# Nanobody designs against Csm2

The target is Csm2, a CRISPR system protein from Mycobacterium tuberculosis. Every structure and binding effect described here is computed, not measured.

Target sequence: MSVIQDDYVKQAEVIRGLPKKKNGFELTTTQLRVLLSLTAQLFDEAQQSANPTLPRQLKEKVQYLRVRFVYQSGREDAVKTFVRNAKLLEALEGIGDSRDGLLRFCRYMEALAAYKKYLDPKDK

Starting nanobody: QVQLVETGGGLVQPGGSLRLSCTASGFTFSDYSMNWVRQAPGKGLEWLSGIFYGSGITSYADSVKGRFTISRDNAKNTLYLQMNSLQPDDTAVYFCARAKPFYFFGDLGGLDYWGQGTQVTVSS

Backbone model:
Amino acid sequence: MSVIQDDYVKQAEVIRGLPKKKNGFELTTTQLRVLLSLTAQLFDEAQQSANPTLPRQLKEKVQYLRVRFVYQSGREDAVKTFVRNAKLLEALEGIGDSRDGLLRFCRYMEALAAYKKYLDPKDK
Amino acid sequence: QVQLVETGGGLVQPGGSLRLSCTASGFTFSDYSMNWVRQAPGKGLEWLSGIFYGSGITSYADSVKGRFTISRDNAKNTLYLQMNSLQPDDTAVYFCARAKPFYFFGDLGGLDYWGQGTQVTVSS
């Protein structure tokens, strides 16, 4: 079961609907970068794995990633809205033990970041 | 073995135009964001532009915005830079560079493979 569509780059256009302030989005690149750095670590490990089923250690890291997304959502309203609108917790749960599912989630996160930068180019 | 080969450099008069090409091999081109970087004589590296692995998402340095256009043809494994309104201070070696996953445009440290570069000289 996959929350993330085949055309996840188009799905990442959900960024357009995030709350705005006077000169950009309430969500900042710094807030997004926290989530991306956690995601990037898992992407590297998943690419190196030969098994279509995630090893136990990598599955544990996916569960920890979910915890970190929840934590950041609790600290930052802009992150909470982003995580909700992009359906990221649902997508994380939908990975299960699938290597390809984890890779797709990571690519979706990358596409979300690309759209944020494209639409808010001056935000660091 | 990842290879990036730039072509299209040369001598051009101020106000002129050039189109640079970068042919990629040794990796799945459509999976990677690609970038142009230049180095003027005696100067450091200057990131110019990037294009996301999904079509349509681009970013430009302020110094070239409006004059340079990045594009890609995934079927030909080729990255392009159309340079218009060239000025003498655009004289530099121009490099094609591949971005690591989870790259933020402008981060030179996130570029893992580079071409040999092509010389562009803008002179009266």
């Amino acid at each position: 079961m996959s929350v993330i569509q085949d055309d996840y780059v188009k799905q990442a256009e959900v960024i357009r609907g995030l709350p705005k302030k006077k000169n950009g989005f309430e969500l900042t690149t710094t807030q997004l970068r926290v989530l991306l750095s956690l995601t990037a670590q898992l992407f590297d490990e998943a690419q190196q794995s030969a098994n279509p089923t995630l090893p136990r250690q990598l599955k544990e890291k996916v569960q920890y990633l979910r915890v970190r997304f929840v934590y950041q959502s609790g600290r930052e309203d802009a992150v909470k809205t982003f995580v909700r609108n992009a359906k990221l917790l649902e997508a994380l749960e939908g990975i299960g033990d699938s290597r390809d599912g984890l890779l797709r989630f990571c690519r979706y996160m990358e596409a979300l970041a690309a759209y944020k930068k494209y639409l808010d180019p001056k935000d660091k | 073995q990842v290879q990036l080969v730039e072509t299209g450099g040369g001598l051009v008069q101020p106000g002129g135009s050039l189109r640079l090409s970068c042919t990629a091999s040794g990796f799945t081109f459509s999976d990677y964001s690609m970038n142009w970087v230049r180095q003027a004589p005696g100067k450091g590296l200057e990131w110019l532009s990037g294009i996301f692995y999904g079509s349509g998402i681009t970013s430009y340095a302020d110094s070239v915005k409006g004059r340079f256009t990045i594009s890609r043809d995934n079927a030909k494994n080729t990255l392009y830079l159309q340079m218009n309104s060239l000025q003498p201070d655009d004289t530099a070696v121009y490099f094609c560079a591949r971005a690591k996953p989870f790259y933020f445009f402008g981060d030179l440290g996130g570029l893992d493979y580079w071409g040999q570069g092509t010389q562009v000289t803008v002179s009266s």

Numbering is sequential along each chain and follows no antibody scheme.

The starting design sits on a helical face of the target. In CDR3, Phe102 lies among target Leu36, Thr39, Ala40, Phe43, Cys106 and Glu110, flanked by Pro101 and Phe104. In CDR2, Phe52, Tyr53 and Ile57 cover a neighbouring patch that includes target Val9, Ala114 and Tyr118. In CDR1, Asp31 makes a backbone hydrogen bond to target Arg107.

## 1. Ile57→Phe, Tyr103→Asn

Ile57 rests on target Ala114, Tyr115 and Tyr118, while Tyr103 only grazes target Glu110. The design scores below the start. Phe57 touches the same three residues and Asn103 has no stable partner, although binder Asp107 gains a salt bridge to target Arg33. These contacts do not explain the drop.

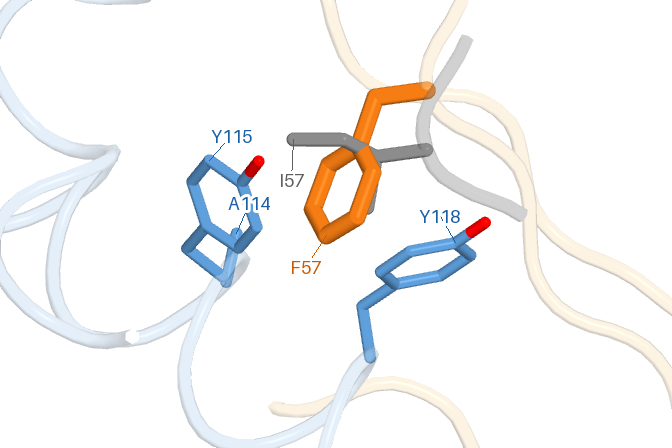
Ile57→Phe beside target Ala114, Tyr115 and Tyr118, with the old side chain gray, the new one orange and target residues blue. Here and below, any dashes link polar atoms that lie close in one sampled model; only those that persist from model to model count as bonds in the text.

## 2. Asp31→Tyr, Phe102→Ser, Phe105→Glu

Asp31 bonds to target Arg107, Phe102 fills the site around target Ala40, and Phe105 brushes target Lys117. The design scores about level with the start, which remains the current lead.

Ser102 keeps only Ala40. However, Glu105 forms a salt bridge with Lys117, and binder Tyr32 and Ser33 gain hydrogen bonds to target Arg107 and Glu110. The polar gains may offset the lost packing.

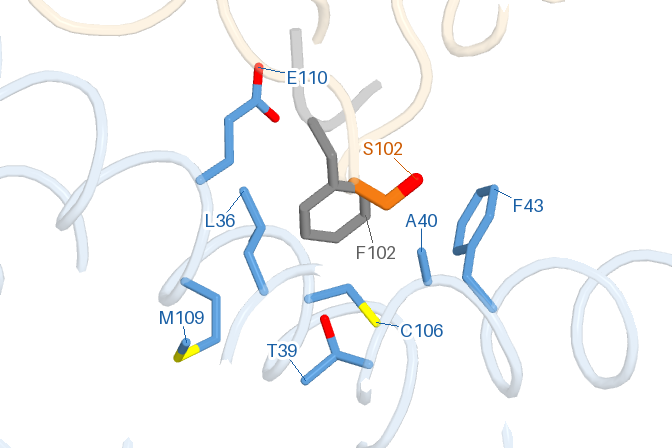
Phe102→Ser with target residues including Leu36, Ala40, Phe43 and Glu110.

## 3. Phe102→Leu, Phe104→Leu

Phe102 spans the helices carrying target Ala40 and Glu110, and Phe104 lies against target Thr29, Arg33, Leu36 and Ala113. This is a far better predicted binder and becomes the current lead.

Leu102 trades target Leu36 and Phe43 for Met109 and keeps the backbone hydrogen bond to Glu110. Leu104 trades target Ala113 for Lys117. Binder Asp31 adds a salt bridge to target Arg107, and binder Phe105 reaches target Ala114. Smaller, flexible hydrophobic side chains may seat the loop better, though neither mutation is tested alone.

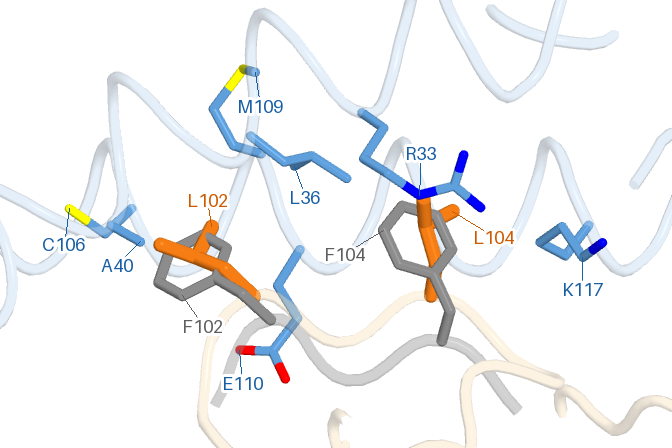
Phe102→Leu and Phe104→Leu among target Arg33, Leu36, Met109, Glu110 and Lys117.

## 4. Tyr53→Gly, Leu104→Phe

Tyr53 lies on target Arg107 and Glu110 and hydrogen-bonds to the Arg107 backbone. Leu104 touches target Thr29, Arg33, Leu36 and Lys117. The design scores far below the current lead.

Gly53 makes no lasting contact, and binder Asp31 loses both links to Arg107, whereas Phe104 adds target Leu32 and Ala113. Removing the tyrosine is therefore the likelier cause.

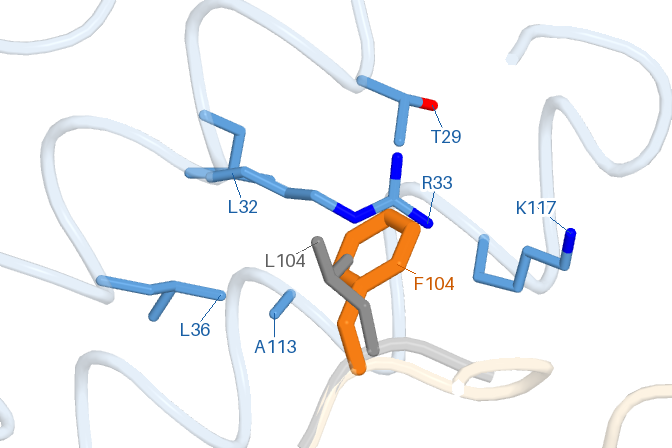
Leu104→Phe beside target Thr29, Leu32, Arg33, Leu36, Ala113 and Lys117.

## 5. Phe52→Val, Ile57→Val, Leu102→Glu

Phe52 covers target Val9, Glu110, Ala111 and Ala114. Ile57 meets target Ala114, Tyr115 and Tyr118, and Leu102 sits by target Cys106 and Met109. The result is a far poorer predicted binder, with no reliable placement on the target. Plausibly the valines weaken CDR2 packing, while glutamate brings negative charge into a largely nonpolar site beside target Glu110.

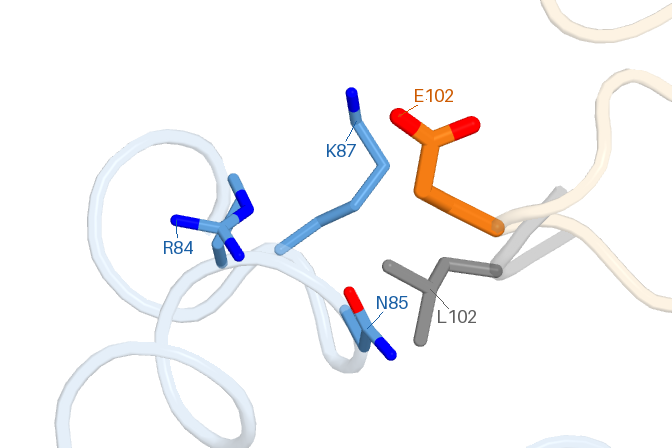
Leu102→Glu near target Arg84, Asn85 and Lys87, with the old binder overlaid on the new pose.

## 6. Asp31→Asn, Ala99→Leu

Asp31 holds target Arg107 through a backbone hydrogen bond and a salt bridge, while Ala99 has no regular target contact. Scoring above the current lead, this design replaces it.

Asn31 keeps only the hydrogen bond, and Leu99 stays off the target. Elsewhere, binder Leu102 gains target Phe43, and binder Asp107 pairs with target Arg33. Leu99 may help indirectly by shaping CDR3.

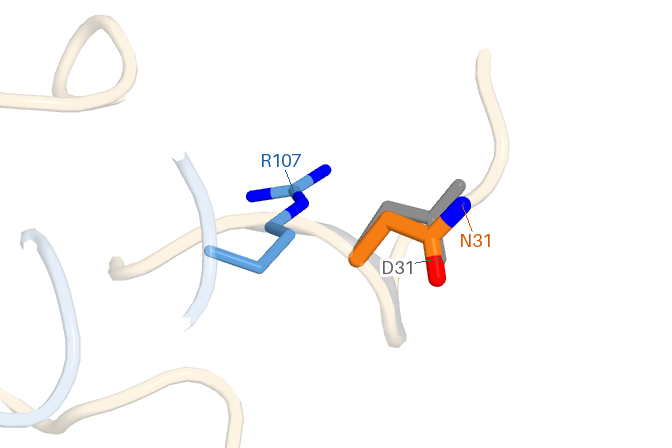
Asp31→Asn beside target Arg107.

## 7. Pro101→Glu, Leu102→Lys, Leu104→Tyr

Pro101 and Leu102 share target Phe43, and Leu104 contacts target Arg33, Leu36, Ala113 and Lys117. The design falls far below the current lead and cannot be placed with confidence. Two charges and a bulky polar ring probably disrupt the hydrophobic face of CDR3.

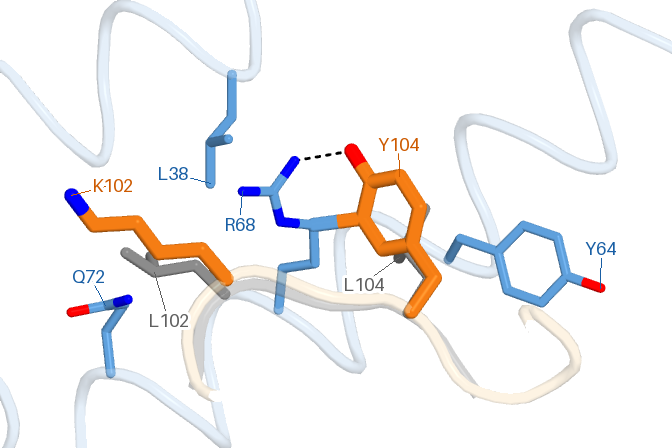
Leu102→Lys and Leu104→Tyr near target Leu38, Tyr64, Arg68 and Gln72, with the old binder overlaid on the new pose.

## 8. Ile57→Lys, Leu102→Lys

Ile57 leans on target Ala114, Tyr115 and Tyr118, and Leu102 nestles among target Ala40, Phe43 and Met109. Predicted binding is far poorer, and the pose is uncertain. The cost of burying charge in either patch is a likely reason.

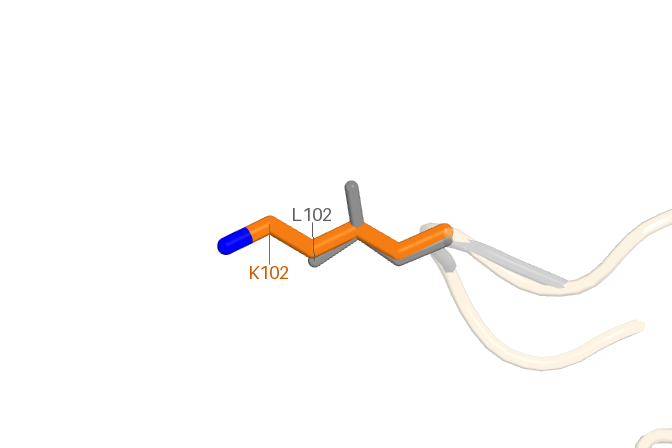
Leu102→Lys, with the old binder overlaid on the new pose and no target residue near enough to draw.

## 9. Gly54→Leu, Ser55→Gly, Lys100→Arg

Gly54 and Ser55 lack stable target contacts, and Lys100 just reaches target Glu110. The design is a better predicted binder and takes over as the current lead.

Arg100 forms a salt bridge with target Asp44, Leu54 skims target Tyr8 and Val9, and Gly55 stays free. Binder Leu104 regains target Thr29, and binder Phe105 regains target Ala114 and Lys117, though Tyr53 loses its bond to target Arg107. Arginine's longer reach may explain the gain, but the CDR2 mutations could contribute.

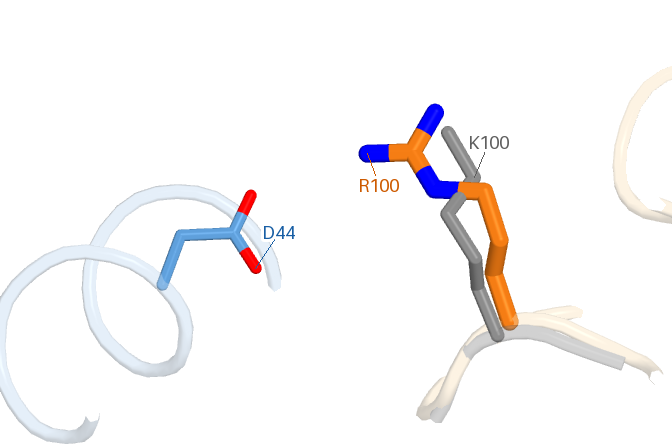
Lys100→Arg beside target Asp44.

## 10. Asn31→Asp, Asp107→Glu

The backbone of Asn31 bonds to target Arg107, and binder Asp107 pairs with target Arg33. This design scores below the current lead. Both interactions survive, but binder Leu104 loses target Thr29, and binder Phe105 loses target Ala114 and Lys117. The longer glutamate may shift CDR3 while keeping its salt bridge.

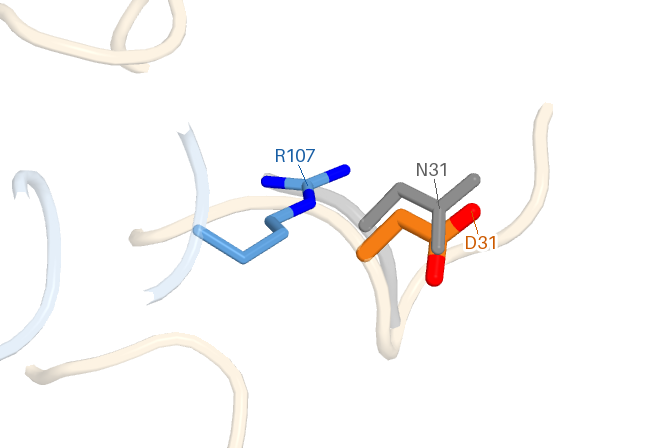
Asn31→Asp beside target Arg107.

## 11. Phe52→Ile, Ile57→Ala

Phe52 contacts target Val9, Ala111 and Ala114, and Ile57 contacts target Ala114, Tyr115 and Tyr118. The pair gives a far poorer predicted binder. Ile52 loses Val9, Ala57 keeps only Tyr115, and binder Leu104 also sheds contacts. The smaller side chains seem unable to cover this patch.

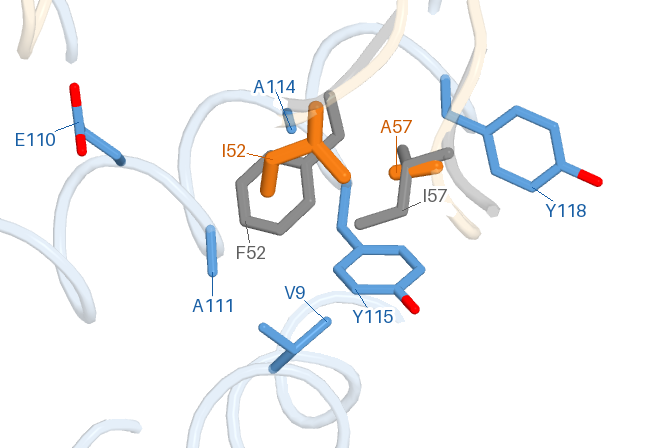
Phe52→Ile and Ile57→Ala among target Val9, Ala111, Ala114, Tyr115 and Tyr118.

## 12. Leu102→Trp, Leu104→His

Leu102 occupies the site around target Ala40 and Met109, and Leu104 lies by target Leu36 and Ala113. The design scores far below the current lead, and no dependable pose emerges. Tryptophan may be too large and histidine too polar, but their effects cannot be separated.

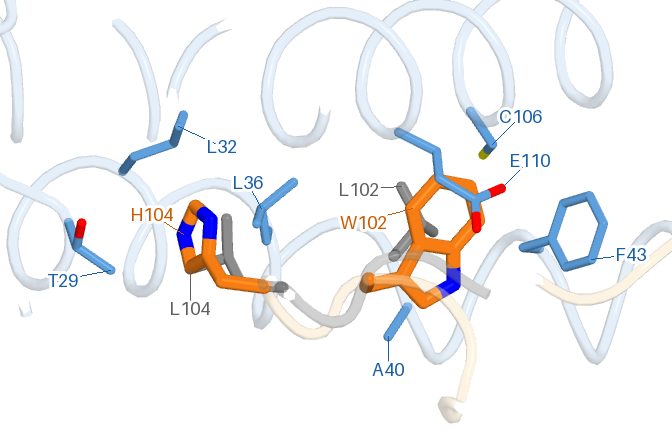
Leu102→Trp and Leu104→His among target Thr29, Leu36, Ala40, Phe43 and Glu110.

## 13. Phe52→Met, Ser59→Glu

Phe52 rests on target Val9, Ala111 and Ala114. Ser59 touches target Lys117 and hydrogen-bonds to its backbone. This is a far poorer predicted binder than the current lead.

Met52 loses Ala114, and Glu59 swaps the hydrogen bond for a salt bridge with Lys117. Binder Arg100 also parts from target Asp44, and CDR3 packing thins. The new charge pair apparently cannot make up for these losses.

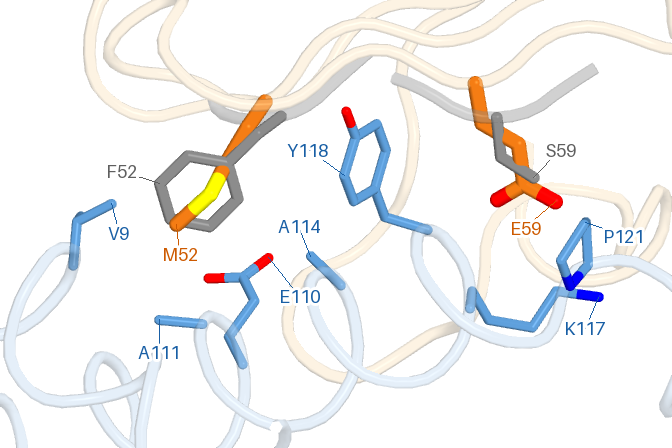
Phe52→Met and Ser59→Glu among target Val9, Ala111, Ala114, Lys117 and Tyr118.

## 14. Asn31→Asp, Leu104→Phe

Asn31 bonds to target Arg107, and Leu104 touches target Thr29, Arg33, Leu36, Ala113 and Lys117. The design scores about even with the current lead, which stays.

Asp31 adds a salt bridge to Arg107, while Phe104 gains target Leu32 and Lys116 and loses Lys117. Phenylalanine appears tolerated here, which again points to Tyr53→Gly as the problem in design 4.

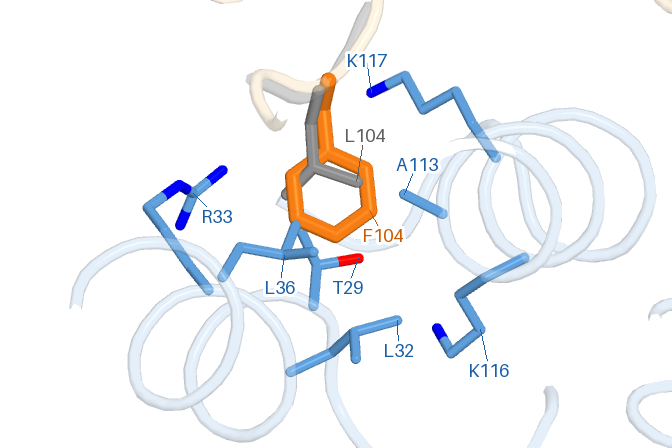
Leu104→Phe beside target Thr29, Leu32, Arg33, Leu36, Ala113, Lys116 and Lys117.

## Final design and target preferences

Design 9 is the best overall and a far better predicted binder than the start, with a confidently modelled interface. It carries Asp31→Asn, Gly54→Leu, Ser55→Gly, Ala99→Leu, Lys100→Arg, Phe102→Leu and Phe104→Leu.

Final nanobody: QVQLVETGGGLVQPGGSLRLSCTASGFTFSNYSMNWVRQAPGKGLEWLSGIFYLGGITSYADSVKGRFTISRDNAKNTLYLQMNSLQPDDTAVYFCARLRPLYLFGDLGGLDYWGQGTQVTVSS

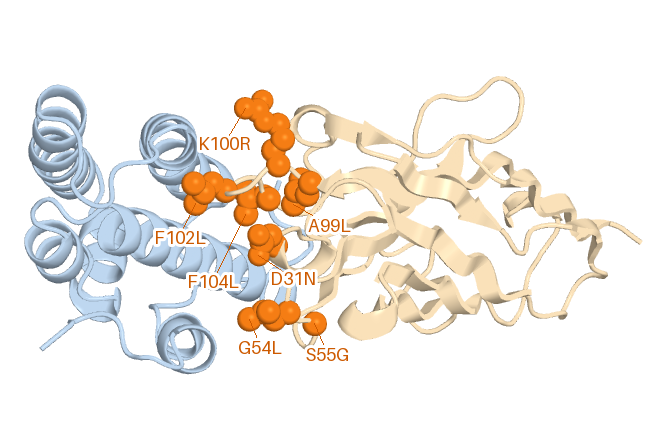
The final complex, with the target pale blue, the binder pale orange and side chains that differ from the start as orange spheres.

The predictions favor two hydrophobic patches on the binder. In CDR3, leucine suits position 102, between target Phe43 and Met109, and leucine or phenylalanine suits position 104, by target Leu36. In CDR2, they favor aromatic Phe52 and Tyr53, with Ile57 against target Tyr115 and Tyr118.

Around these patches, the favored design pairs binder Arg100, Asp107 and framework Asp62 with target Asp44, Arg33 and Lys122, respectively. Binder Ser59 bonds to the backbone of target Lys117, while position 31 bonds through its own backbone and seems permissive.

Since the mutations come in groups, single-position rules remain inferences. The predictions argue against charge or tryptophan at binder position 102, polar rings at 104, smaller side chains at 52, 53 and 57, and salt bridges gained at the expense of packing.